# A nanobody on the Very short patch repair endonuclease, round by round

The binder covers a face of the target where a run of helix lies beside a pair of strands, with a short loop at one end. The target is the Very short patch repair endonuclease, a bacterial enzyme that starts the repair of T:G mismatches in DNA; the chain shown may be one domain of it. The binder is a nanobody of 115 residues. All the structures and outcomes below are computed, and no experiment has yet tested any of them.

Target sequence: MADVHTPEQRSFNMSRVKSKDTKPELMVRKFLHAHGFRYKLHDNTLPGKPDIVLPKYKTVIFVHGCFYHGHEGCRYFVVPKTRTEWWLNKINGNRLRDAANNARISEANWRIVTVFECELKPKSRQLTLQNLLGLLKPIST

Starting nanobody: QVQLQESGGGLVQAGGSLRLSCAVSGITFSSSDLYWYRQAPGKQRELVAIIYGETITIYADSAKGRFTISRDNTKNTVYLQMDNLKPEDTAVYYCNARVSSQDYWGQGTQVTVSS

Numbering runs sequentially along each chain, so it does not follow antibody schemes. On the target, the helical part of the site includes N92, R95, L96, A99, N102, A103 and E107; the strands supply R111 to F116, and the loop supplies H71 and E72.

In the starting design, binder framework residues Y37, Q44, R45, L47 and W105 cover the helical side, with R45 forming a salt bridge to the target's E107. From CDR2, I50, Y52 and I58 lie against the helix while I56 reaches E72. From CDR3, R98 and S101 meet the strands and Q102 touches L135. This design is the current lead as the rounds begin.

## Round 1: Y52F + I58T + R98S

The predicted effect of Y52F + I58T + R98S on binding, judged against the current lead, is a large reduction. In the lead, the binder's Y52 rests on R95, I58 sits against N92, R95 and L96, and R98 hydrogen-bonds to T114 and to the backbone of I112. The model finds no dependable placement for the variant, so its new contacts cannot be read. Threonine and serine probably offer too little side chain to replace isoleucine and arginine, though the three changes cannot be separated. The lead stays.

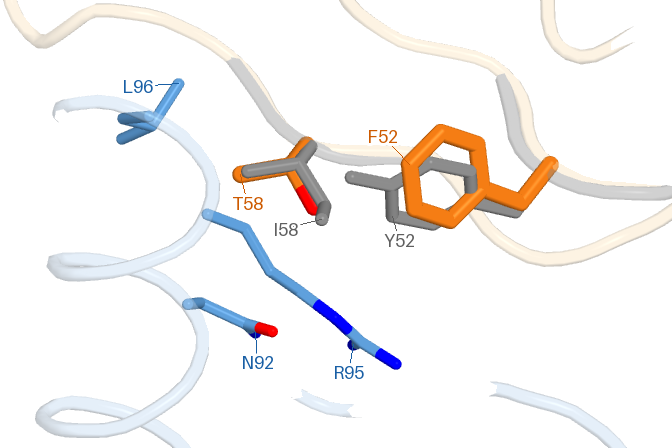
Y52F and I58T near target residues N92, R95 and L96, with the variant laid onto the earlier pose; the old side chains are gray, the new ones orange and the target's residues blue. Throughout, dashed lines are the polar contacts of just the one model drawn; the description keeps to bonds found in a majority of the models.

## Round 2: D103Q

With D103Q, the binder appears, in the model, to bind the target just as tightly. D103 sits in CDR3 and only grazes the target's N102, S106 and I112. Q103 settles against N102, and the backbone of the binder's R45 gains a hydrogen bond to E107, while I50 loses its packing on L96. These small gains and losses may simply offset one another. The lead is unchanged, and D103 remains.

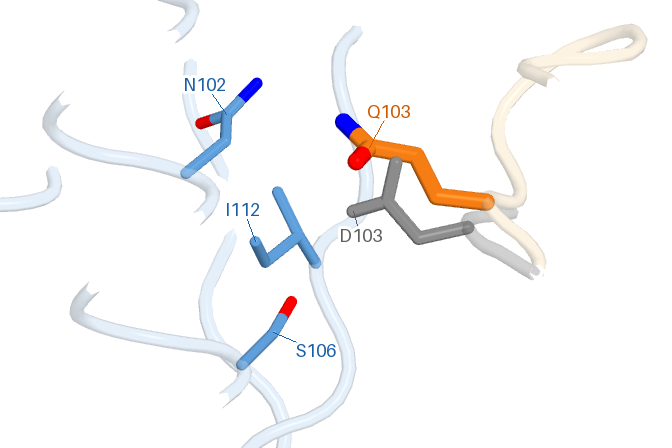
D103Q beside target residues N102, S106 and I112.

## Round 3: R98Q + S101G + D103S

Computationally, the binder carrying R98Q + S101G + D103S performs comparably to the current lead. The contacts alone would not suggest this. R98 gives up its hydrogen bonds to the strands, and Q98 merely grazes N102. S103 has no steady partner. G101 does keep a hydrogen bond to T114, backbone to backbone, but loses the serine's packing on V113. R45 again gains its backbone bond to E107, and I50 again leaves L96. Nothing is carried forward.

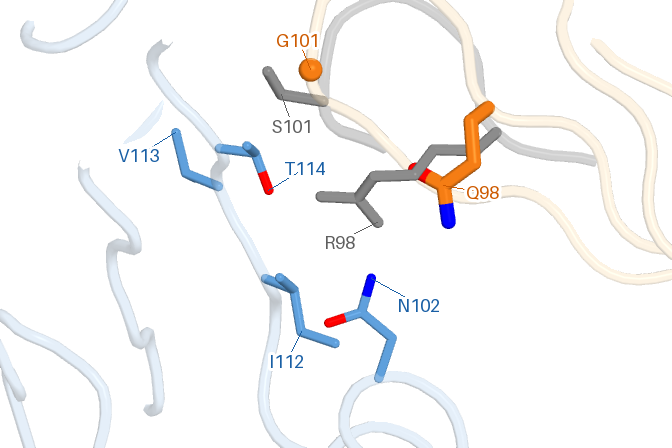
R98Q and S101G near target residues N102, I112, V113 and T114.

## Round 4: I56Y + R98Q + S101G

When I56Y + R98Q + S101G is introduced into the current lead, predicted binding to the target declines sharply. I56, in CDR2, packs on the loop residue E72, while R98 and S101 hold the strands. No trustworthy pose emerges for the variant, so the fate of these contacts is unknown. R98Q and S101G also occur together in round 3 without a predicted penalty, but there D103S accompanies them, so the loss cannot be pinned on I56Y. The lead stays.

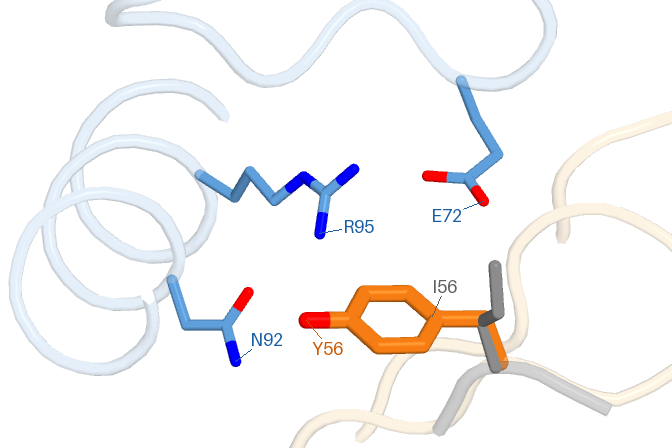
I56Y near target residues E72, N92 and R95, with the variant laid onto the earlier pose.

## Round 5: R98W

R98W in the binder is expected to lower affinity for the target, and by a large margin. The arginine it replaces sits in CDR3, packing on I112 and hydrogen-bonding to that residue's backbone and to T114. With tryptophan the model reaches no reliable pose. A likely reason is that a bulky, uncharged aromatic ring is a poor stand-in for a long, charged side chain at this spot. R98 is retained.

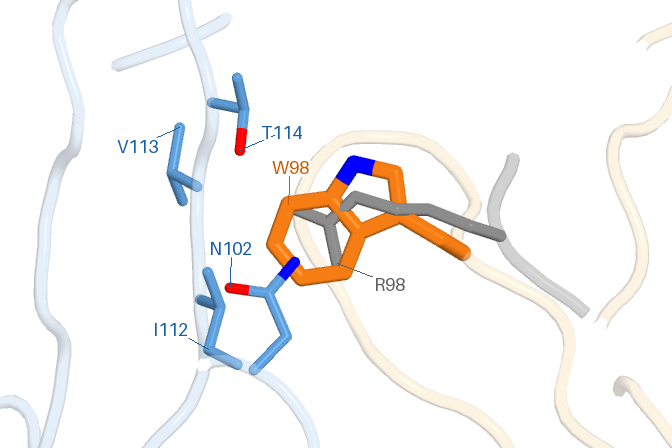
R98W near target residues N102, I112, V113 and T114, with the variant laid onto the earlier pose.

## Round 6: E54S + Q102V + D103Q

The predicted effect of E54S + Q102V + D103Q on binding, judged against the current lead, is an improvement. Residue 54, in CDR2, has no steady contact before or after. V102 keeps the packing on L135 and adds R111. Q103 now packs on I112 and pairs with it backbone to backbone, while R98 bonds to the backbone of T114. R45 exchanges its salt bridge with E107 for a backbone hydrogen bond. Since D103Q alone is neutral in round 2, the gain seems to need one or both of the other changes, but which is unresolved. All three substitutions carry forward into the new lead.

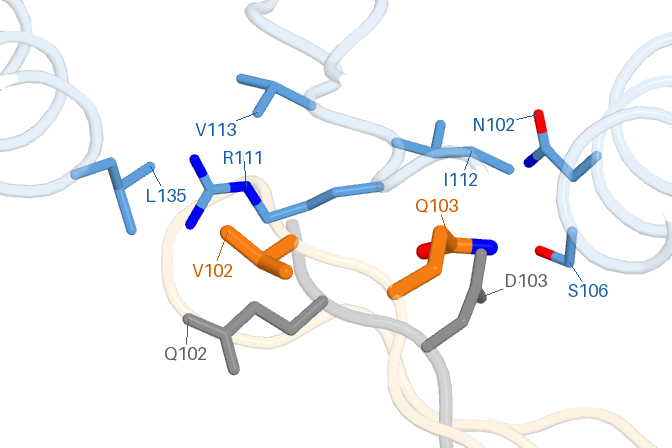
Q102V and D103Q near target residues N102, S106, R111, I112, V113 and L135.

## Round 7: I58K

With I58K, the binder appears, by prediction, to bind the target much less tightly. I58 lies in CDR2 against the target helix, touching N92 and L96. K58 turns to the loop instead, where it packs on E72 and forms a salt bridge with it. The new charge pair is sensible chemistry, yet it probably does not repay the greasy contact given up on the helix. I58 stays in the lead.

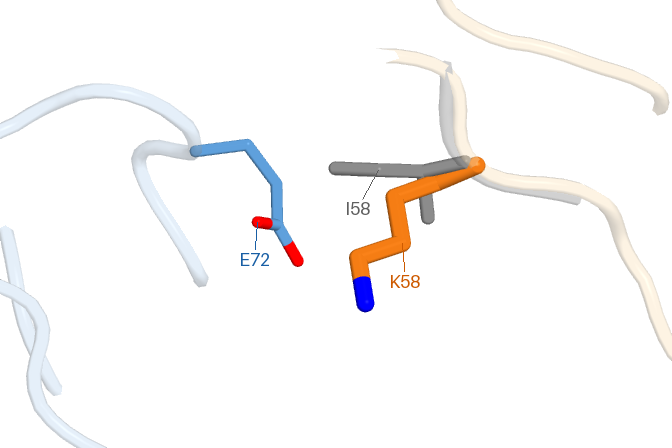
I58K near target residue E72, with the old binder laid onto the new pose.

## Round 8: I58L

Computationally, the binder carrying I58L compares favorably with the current lead. The greasy character of the position is unchanged, but the branching of the side chain differs. Where I58 packs on N92 and L96, L58 packs on both and on R95 as well. The broader coverage of the helix plausibly accounts for the gain. L58 joins the lead.

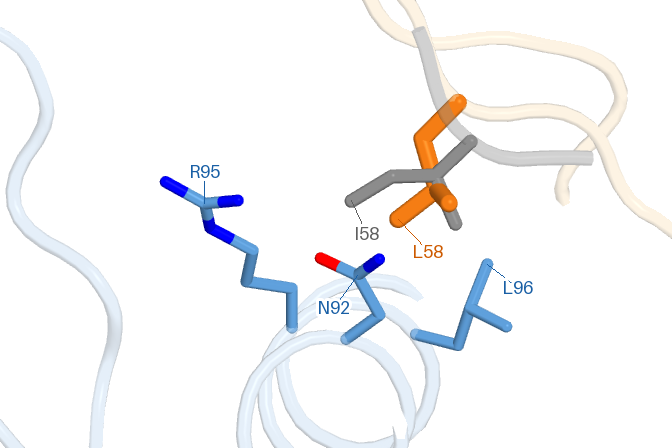
I58L near target residues N92, R95 and L96.

## Round 9: I56Y

When I56Y is introduced into the current lead, predicted binding to the target improves. I56 only packs on E72; Y56 keeps that contact and hydrogen-bonds to N92. Nearby, the binder's Y52 gains a hydrogen bond to R95, and S54, idle until now, bonds to E72 and packs on it. Tyrosine's mix of aromatic surface and a polar hydroxyl likely suits this partly charged, partly polar corner. Y56 is carried forward.

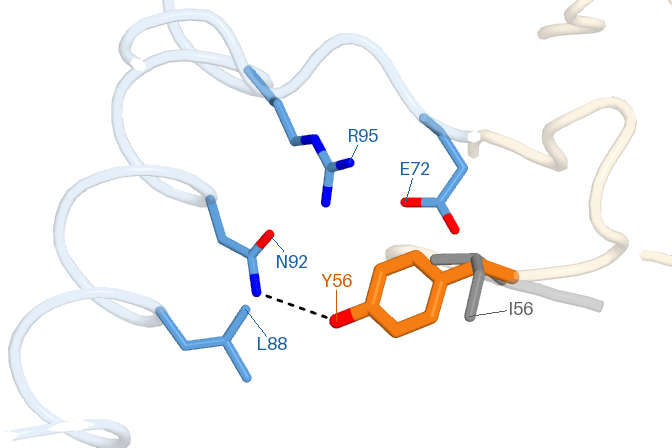
I56Y near target residues E72, L88, N92 and R95.

## Round 10: S101G

S101G in the binder is expected to leave affinity for the target intact. In the current lead, S101 meets the strand through a backbone-to-backbone hydrogen bond with T114, and G101 makes the same bond. Because the contact does not involve the side chain, removing it probably costs little. The lead keeps S101.

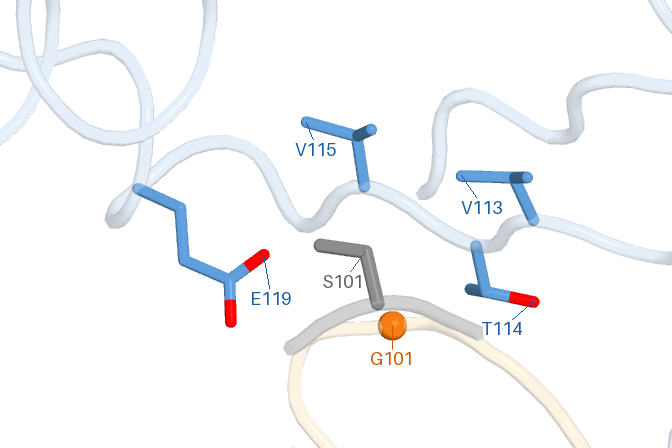
S101G near target residues V113, T114, V115 and E119.

## Round 11: S100G

The predicted effect of S100G on binding, judged against the current lead, is neutral. S100 only skims the target's N131, and G100 has no steady contact. The surroundings shift more: R98 loses a salt bridge with E119, V102 leaves R111, and Q103 trades its backbone bond with I112 for packing on N102. These losses would suggest a penalty, and the contacts do not explain why none is predicted. S100 stays.

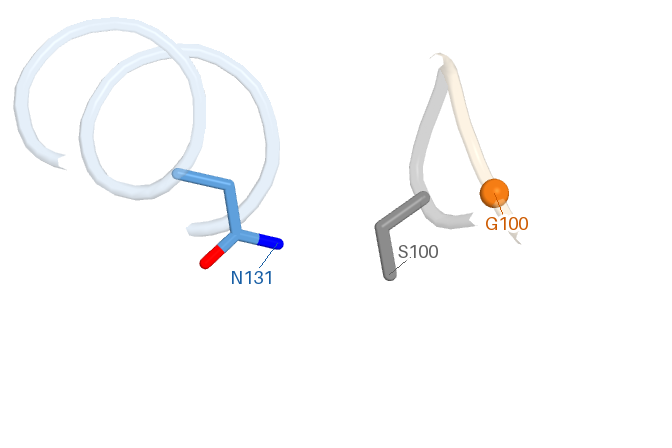
S100G near target residue N131.

## Round 12: R98L

With R98L, the binder appears, in the model, to bind the target far less tightly. In the current lead, R98 hydrogen-bonds to the backbone of T114, packs on F116 and forms a salt bridge with E119. L98 has no steady contact at all, and S54 also lets go of E72. Leucine has neither the charge nor the hydrogen-bonding groups of arginine, which is the probable cause. R98 remains.

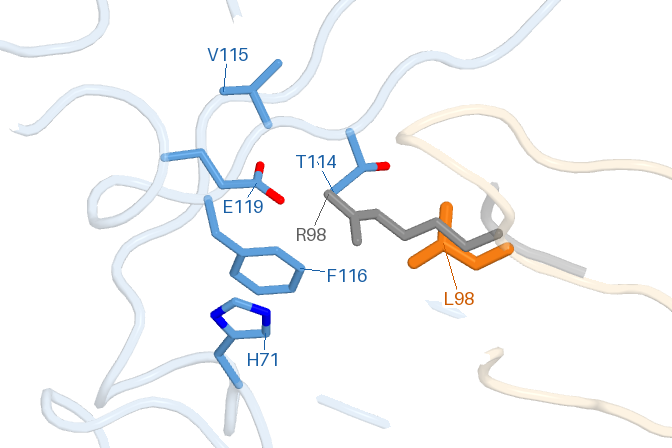
R98L near target residues H71, T114, V115, F116 and E119.

## Round 13: R98L + V99A + S101G

Computationally, the binder carrying R98L + V99A + S101G compares very unfavorably with the current lead. L98 again finds no steady partner. Position 99 has none before or after, and G101 preserves the backbone pairing with T114. In CDR2, S54 loses E72 and Y56 loses its bond to N92. R98L alone brings a similarly large predicted loss, so it may account for much of this one. The lead is unchanged.

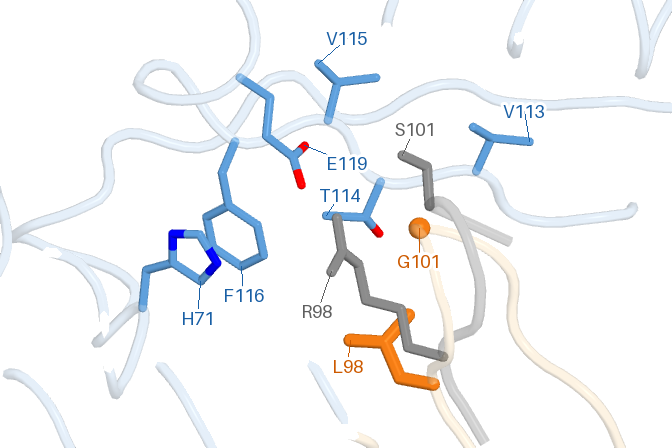
R98L and S101G near target residues H71, V113, T114, V115, F116 and E119.

## Round 14: R98L + S100G + S101G

When R98L + S100G + S101G is introduced into the current lead, predicted binding to the target declines by a large margin. The arginine's contacts with T114, F116 and E119 vanish, while G101 keeps its backbone bond to T114. S54 and Y56 lose their bonds to E72 and N92, though Y52 picks up one to N92. Each glycine is neutral alone, which points toward the leucine. None of the three is kept.

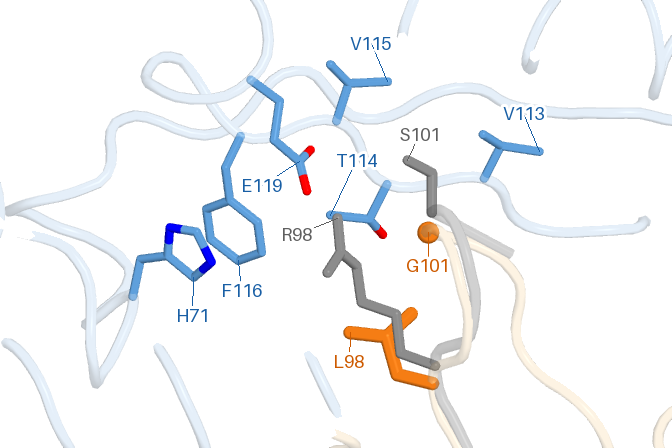
R98L and S101G near target residues H71, V113, T114, V115, F116 and E119.

## Round 15: L34M

L34M in the binder is expected to leave affinity for the target intact. Residue 34, in CDR1, has no steady contact with the target as leucine or as methionine. One greasy side chain replaces another away from the interface, so little change is the natural expectation. The lead keeps L34.

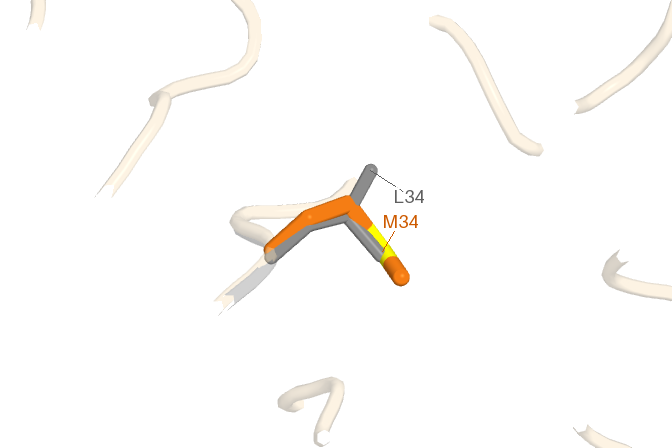
L34M in the binder, with no target residue close enough to be drawn.

## Round 16: L58S + R98D + S101T

The predicted effect of L58S + R98D + S101T on binding, judged against the current lead, is a large reduction. L58 covers N92, R95 and L96, R98 pairs with E119, and S101 bonds to T114 through its backbone. The variant yields no pose firm enough to show what replaces them. Aspartate would put a negative charge where arginine faces the target's negative E119, a plausible source of trouble, but the shares of the three changes are unknown. The lead stays.

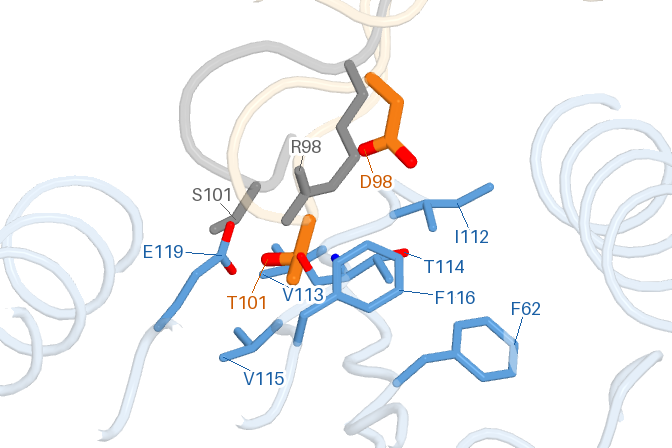
R98D and S101T near target residues F62, I112, V113, T114, V115, F116 and E119, with the variant laid onto the earlier pose.

## Round 17: S54I + L58V + S100K

With S54I + L58V + S100K, the binder appears, by prediction, to bind the target less tightly. I54 has no steady contact, whereas S54 packs on E72 and hydrogen-bonds to it. V58 still touches N92 and L96 but no longer R95, and K100 only skims N131, as S100 does. The lost CDR2 contacts may explain the decline, though no single change can be blamed. The lead keeps S54, L58 and S100.

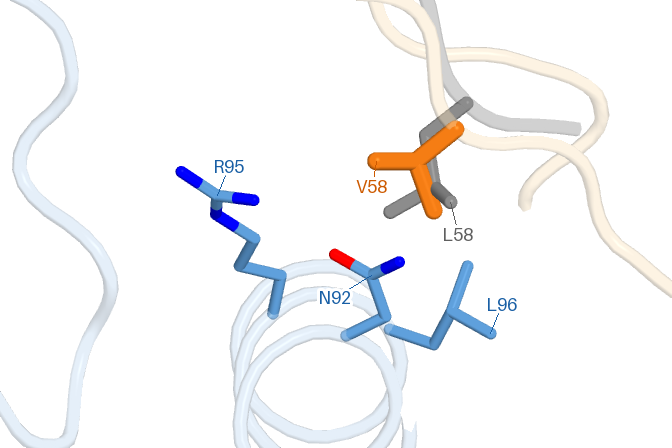
L58V near target residues N92, R95 and L96.

## The best design

The best design overall is the lead from round 9, which carries E54S, I56Y, I58L, Q102V and D103Q. It is predicted to bind far better than the starting nanobody, with a confidently modelled interface.

Best nanobody: QVQLQESGGGLVQAGGSLRLSCAVSGITFSSSDLYWYRQAPGKQRELVAIIYGSTYTLYADSAKGRFTISRDNTKNTVYLQMDNLKPEDTAVYYCNARVSSVQYWGQGTQVTVSS

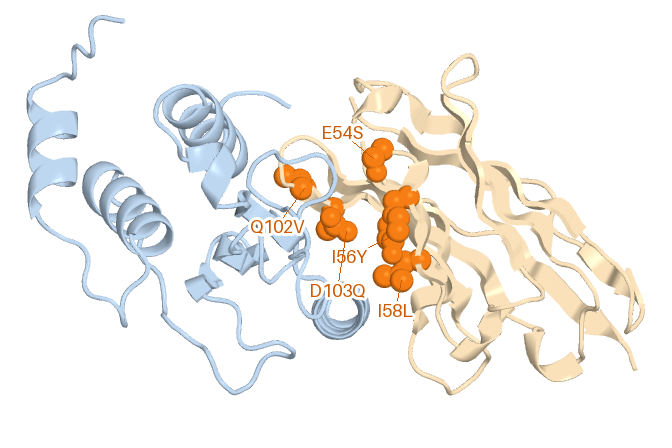
The whole final complex, with the target in pale blue, the binder in pale orange and the side chains that differ from the start as orange spheres.

## What this target wants from a binder

The predictions favor a greasy side chain at binder position 58, shaped to lie along N92, R95 and L96 of the target helix. Leucine does better than isoleucine, and lysine does much worse despite its salt bridge to E72. Threonine, serine and valine appear only in combinations that lose, so the case against them is less certain.

At position 56, tyrosine is favored for reaching both E72 and N92, although its benefit shows in the improved lead and not in the round 4 combination. A small polar residue at 54 fits beside E72, but serine is never tested there alone.

Arginine is the safest choice at position 98, facing T114, F116 and E119. Leucine and tryptophan each bring a large predicted loss, and serine and aspartate occur only in losing combinations. Glutamine is tolerated in one combination, and S100G costs nothing although it breaks the salt bridge to E119, so that bridge alone cannot be the whole story.

Position 101 works mainly through its backbone and accepts glycine, as does position 100. Valine at 102 and glutamine at 103 belong to a winning trio, and their individual value is unsettled. The framework residues Y37, R45, L47 and W105 support the helical side throughout but are never varied, so the sensible course is to leave them alone. Above all, the predictions advise against trading greasy contact on the helix for a new charge, or arginine at the strands for a greasy side chain.